Sequence changes in a minibinder against meso-butanediol dehydrogenase

The target is bacterial meso-butanediol dehydrogenase/(S,S)-butanediol dehydrogenase/diacetyl reductase.

Target sequence: MERFTGKTVIVTGSSSGIGEGIARRFSAEGANVVLNSRSRDDLAEVAADLDPERTFVVEADVSDRHACGGLVGATVDRFGGLDVLCNNAGIGAFGPFADAEEGKIDAVLGVNVKGTLLMSQAAYPHLKASKGCIVNTSSCSGTGGDYQMVIYTASKGAVTQITRSLALEWGPVGIRVNAVNPSLTRSEMTGDMLDNDAMIDAFMDRFAIKRIGEPADVAAAVAFLASDDAAFITGANLPVDGGITASNGQPDFRNVQ

Starting binder sequence: SLEGMSLEELEAEAKRLLSQFAFAMLQGASDMTKEELREDAAEFLRWNGFTGVTVEVLDAFLAGDDEAVKSLLETIAKSL

Every structure and binding effect here is a computed prediction, not a measurement.

Is E36L bad news for binding? Yes, predicted binding suffers greatly, and the starting design remains the running best. Binder Glu36, in helix 2, forms a salt bridge with target Arg38, which uncharged leucine cannot replace. That loss is a plausible cause, although the variant cannot be placed reliably on the target.

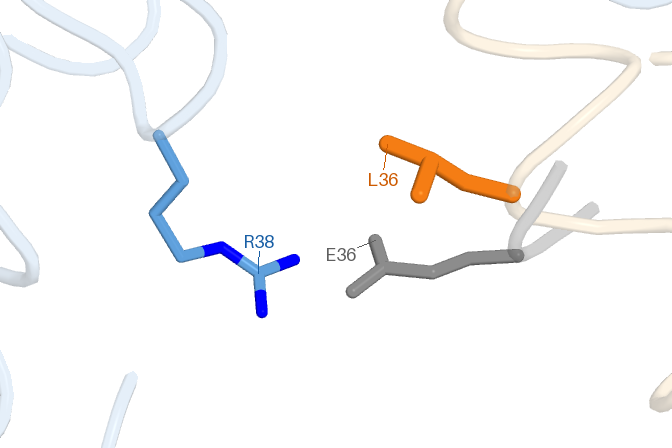
E36L is laid onto the earlier design's pose, with the old side chain gray, the new one orange and target Arg38 blue. Here and below, any dashes link polar atoms that lie close in one sampled model; the text follows the consensus of the predictions, so the two can differ.

Could S30N boost the binder's affinity? Yes, predicted binding improves, and S30N joins the running best. In the binder loop after helix 1, Ser30 hydrogen-bonds to the backbone of target Asn88 and Gly90, whereas asparagine rests against target Met189. Binder Leu26 and Gln27 gain backbone hydrogen bonds to target Thr185 and Ser139, respectively. This resettling may outweigh the loss of Gln27's earlier hydrogen bonds and of binder Asp31's salt bridge to target Arg38.

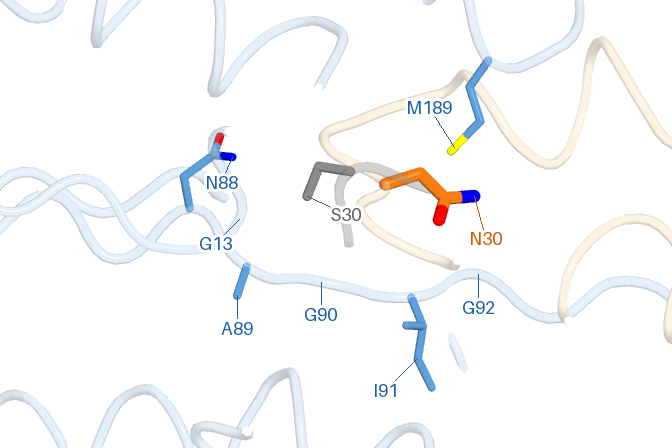
S30N is shown with target Asn88, Gly90 and Met189.

Can you tell whether Q27F damages the interface? No, predicted binding holds about level, and the running best keeps Gln27. At this loop position, phenylalanine retains the contacts with target Ser139 and Phe203, adds packing against Asp146, Met149 and Leu184, and bonds through its backbone to Tyr152. Binder Asp31 loses a hydrogen bond to target Gly90, perhaps offsetting those gains.

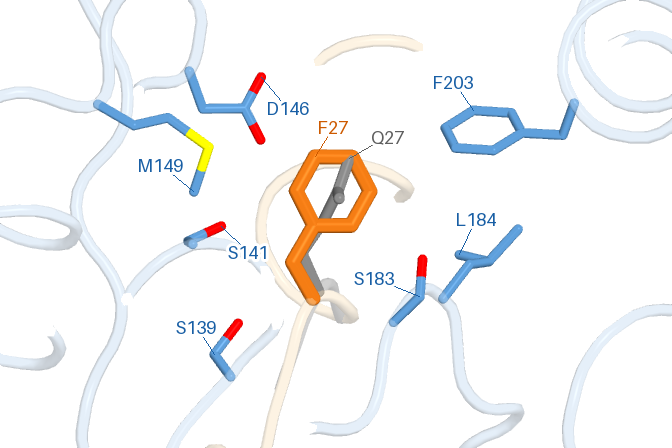
Q27F is shown with target Ser139, Asp146, Met149, Leu184 and Phe203.

Does M25G spell trouble for binding? Yes, predicted binding falls sharply, and the change is dropped. Binder Met25, at the end of helix 1, lies against target Gly92 and Phe94, while glycine makes no lasting contact. The loop's bonds to target Thr185 and Ser139 also vanish, suggesting that flexible glycine loosens both the helix end and the loop beyond it.

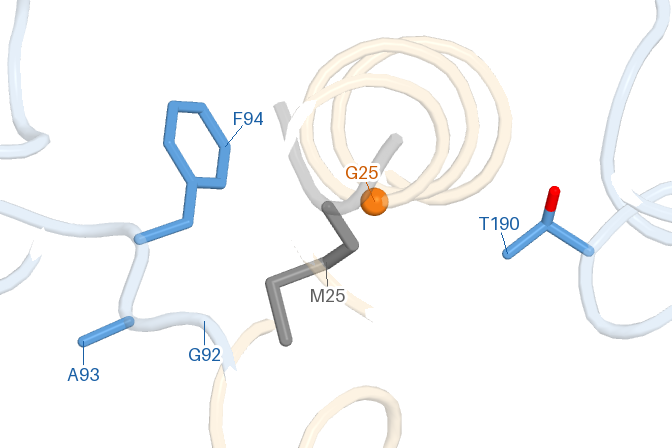
M25G is shown with target Gly92, Ala93, Phe94 and Thr190.

Could A29R strengthen binding? No, it reduces predicted binding, so the running best stands. Ala29 in the binder loop nestles against target Asn88 and Thr137, whereas arginine only grazes Gly90, Gly92 and Met189. The loop regains hydrogen bonds to target Asp146 and Tyr152 but loses others to Thr185, Ser139 and Gly90. A long, charged side chain probably does not fit where alanine sits.

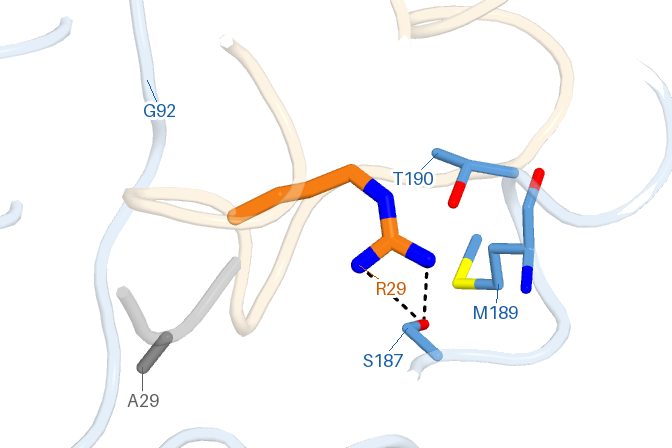
A29R is shown with target Gly92 and Met189, the old binder laid onto the new pose.

Would you say W47F harms the interface? No, predicted binding stays about the same, and the change is not adopted. Binder Trp47, in helix 2, touches target Pro96 and Asp99. Phenylalanine keeps only the Asp99 contact, while binder Gln27 gains a hydrogen bond to target Asp146. The smaller aromatic ring appears sufficient.

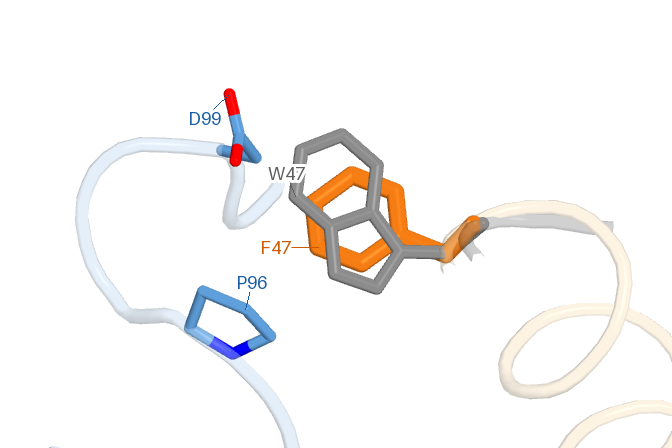
W47F is shown with target Pro96 and Asp99.

Are S19A, A29G, E36Y and W47N together bad news for binding? Yes, predicted binding suffers, and the set is discarded. Binder Ala19, in helix 1, loses serine's hydrogen bond to target Asn196, binder Gly29 gives up alanine's packing, and binder Asn47 finds no stable partner. Binder Tyr36 trades the salt bridge with target Arg38 for packing against Ile91 and a hydrogen bond to Lys104. Any of these losses could contribute.

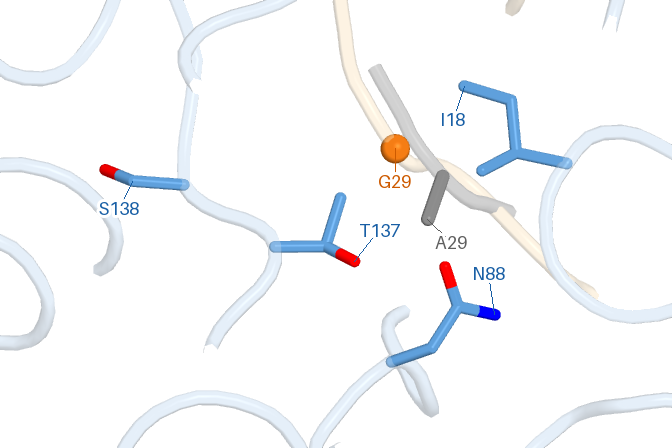
A29G is shown with target Ile18, Asn88, Thr137 and Ser138.

Could A24M, L26A, Q27F and A29G together raise affinity? No, predicted binding declines, and the running best is unchanged. Binder Met24, in helix 1, meets target Phe94 and Met149 just as alanine does, and binder Phe27 broadens its packing. However, binder Ala26 and Gly29 only brush the target, and the backbone bond to target Thr185 disappears. Weaker loop anchoring may be responsible, though no single change can be blamed.

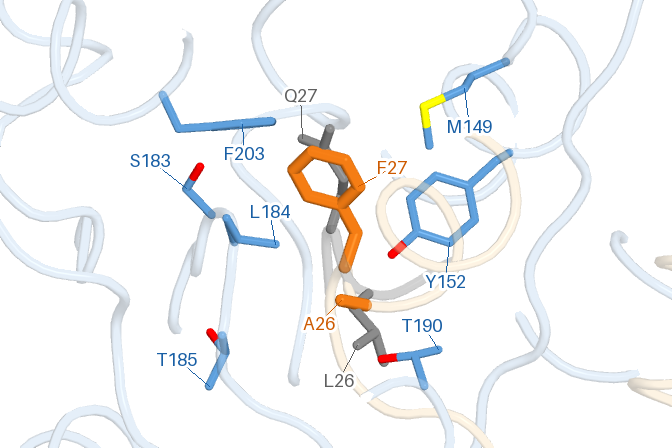
Q27F and L26A are shown with target Met149, Leu184, Thr185, Thr190 and Phe203.

Can you tell whether D31N weakens the interface? No, binding is expected to hold, and the running best keeps Asp31. In the binder loop, both residues sit against target Gly13 and hydrogen-bond to Arg38 and Gly90. Asparagine adds a bond to the target's Gly13 backbone but loses contact with Ala89. Shape and hydrogen bonding seem to matter more here than charge.

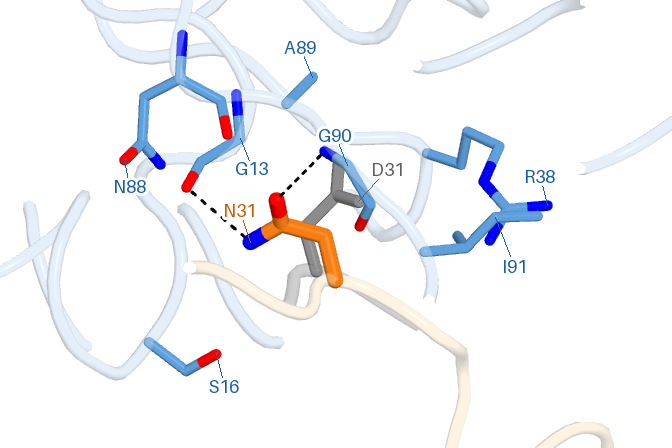
D31N is shown with target Gly13, Arg38, Ala89 and Gly90.

Do S19L, F23L, A24M and T33S together spell trouble? Yes, predicted binding drops steeply, and none is kept. In the running best, Ser19 hydrogen-bonds to target Asn196, while binder Phe23 fills a hydrophobic patch that includes target Leu184, Met199 and Phe203. Binder Ala24 meets target Phe94 and Met149, and binder loop residue Thr33 skims target Arg38 and Ser39. The variant has no dependable modelled position, so its contacts cannot reveal the cause.

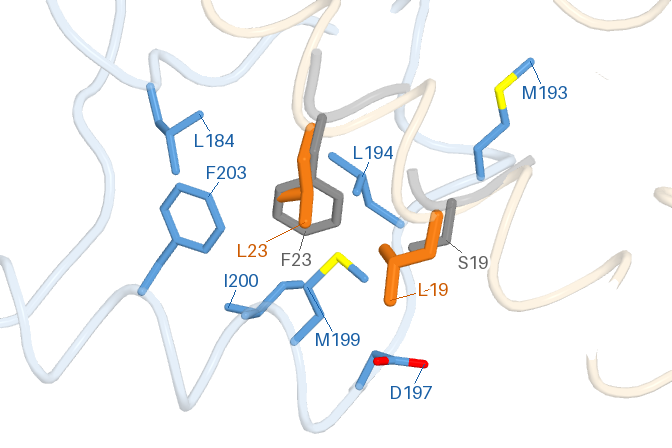
F23L and S19L are shown with target Leu184, Leu194, Met199 and Phe203.

Could Q27F with S71K boost binding? No, predicted binding weakens, and the pair is set aside. Binder Phe27 lies against target Tyr152, Ser183 and Leu184, losing glutamine's contacts with Ser139 and Phe203. Q27F alone is neutral, which points to S71K or the combination. Yet binder position 71, in helix 4, has no consistent target partner before or after, so the contacts leave its role unexplained.

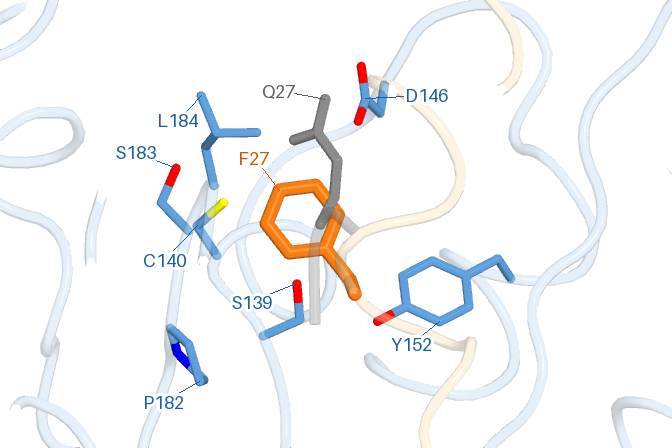
Q27F is shown with target Ser139, Tyr152, Ser183 and Leu184.

Would you say F23V, A29G, F44S and W47F together damage the interface? No, predicted binding benefits, and all four enter the running best. Binder Val23 keeps only target Met199 and Phe203 from phenylalanine's patch, and binder Phe47 retains target Asp99. Binder Gly29 makes only glancing contacts, as does Ser44 in helix 2, where phenylalanine lay against target Phe94. Meanwhile, binder Phe21 and Ala22 gain packing against target Met193 and Leu194, respectively, and binder Gln27 hydrogen-bonds to target Ser141. Smaller side chains may let helix 1 settle differently, but the gain belongs to the set.

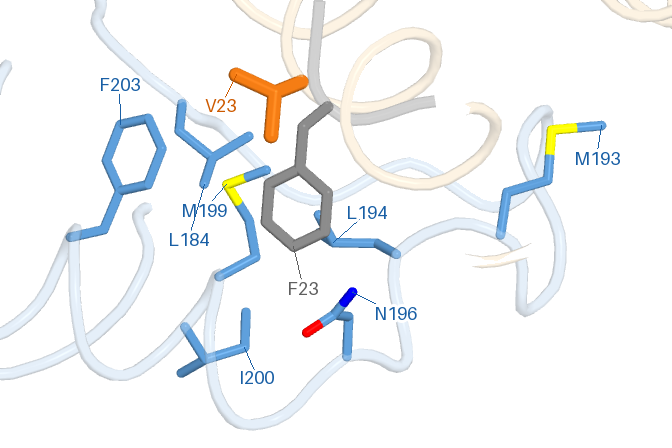
F23V is shown with target Leu184, Leu194, Met199, Ile200 and Phe203.

Is the combination of F21Y, A24L, N30D and L58R bad news? Yes, predicted binding is far poorer, and the running best stays. Beforehand, binder Phe21, Ala24 and Asn30 lie against nonpolar target side chains (Phe94, Met149, Met189 and Met193), while binder Leu58, in helix 3, makes no sustained target contact. Added bulk or charge could be disruptive, but the variant's placement is too uncertain to show how.

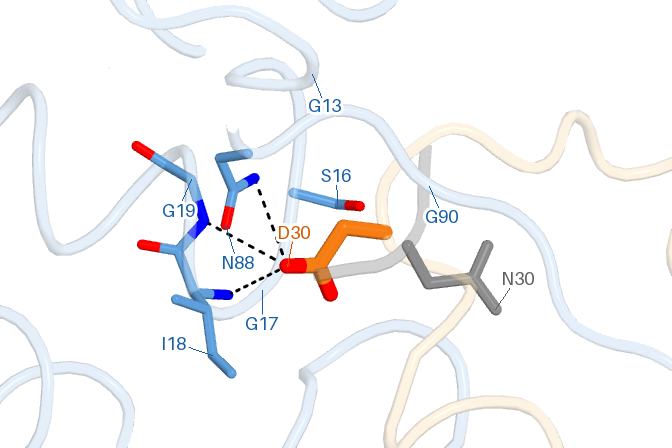
N30D is shown with target Gly13, Ser16, Ile18, Asn88 and Gly90.

Could N30W with F47I increase affinity? No, predicted binding falls heavily, and neither is carried forward. Binder Trp30 leaves asparagine's partner, target Met189, for Ile91, Gly92, Ala93, Met149 and Tyr152. Binder Met25 loses its contacts with the same Gly92 and Ala93, suggesting that the large ring displaces it. Binder Ile47 also loses touch with target Asp99, so either change may contribute.

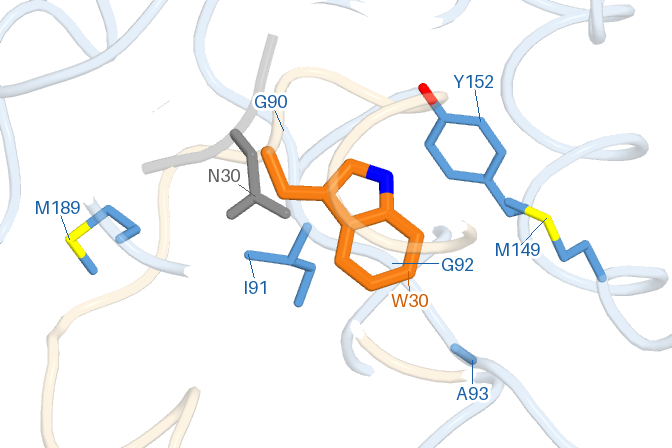
N30W is shown with target Ile91, Gly92, Ala93, Met149, Tyr152 and Met189.

Can you tell whether M25H with L26S damages the interface? No, predicted binding improves, and both join the running best. Binder His25 stays against target Gly92 but releases Ala93. Binder Ser26 gives up leucine's packing, keeps the backbone bond to target Thr185 and adds a hydrogen bond to Thr190, which may suit its small hydroxyl side chain. Target Asp192 also gains a salt bridge with the binder's own Arg38 and contact with binder Leu62. Neither change is tested alone.

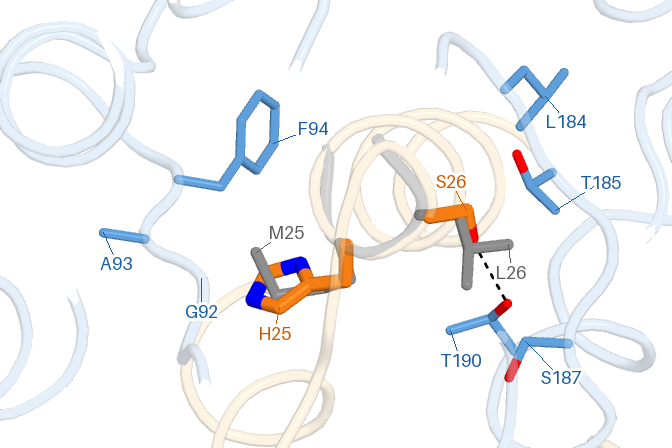
L26S and M25H are shown with target Gly92, Ala93, Thr185 and Thr190.

The overall best design carries F23V, M25H, L26S, A29G, S30N, F44S and W47F. It is predicted to bind far better than the start, with a confidently modelled interface.

Final binder sequence: SLEGMSLEELEAEAKRLLSQFAVAHSQGGNDMTKEELREDAAESLRFNGFTGVTVEVLDAFLAGDDEAVKSLLETIAKSL

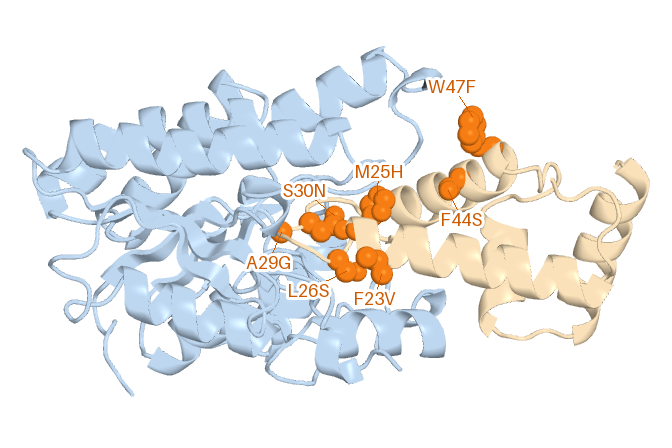
The final complex shows the target in pale blue and the binder in pale orange, with side chains that differ from the start as orange spheres.

The predictions favor a binder whose helix 1 presents nonpolar Phe21, Ala22, Val23 and Ala24 to target Phe94, Met149, Met193, Leu194, Met199 and Phe203, with binder Ser19 hydrogen-bonding to target Asn196. Binder position 25 appears to need a side chain that reaches target Gly92, as methionine and histidine do.

In the binder loop, they favor compact or polar residues: serine at 26 bonding to target Thr185 and Thr190, glutamine at 27, alanine or glycine at 29, asparagine at 30, and aspartate or asparagine at 31. In helix 2, they favor keeping Glu36 opposite target Arg38 and an aromatic ring at 47. Binder Asp40 pairs with target Lys104, though its importance is untested.

The predictions argue against glycine at binder position 25, arginine at 29 and leucine at 36. Less certainly, because these occur only in combinations, they also disfavor larger residues at 24, alanine at 26, tryptophan or aspartate at 30, and losing the hydroxyl at 19 or the ring at 47.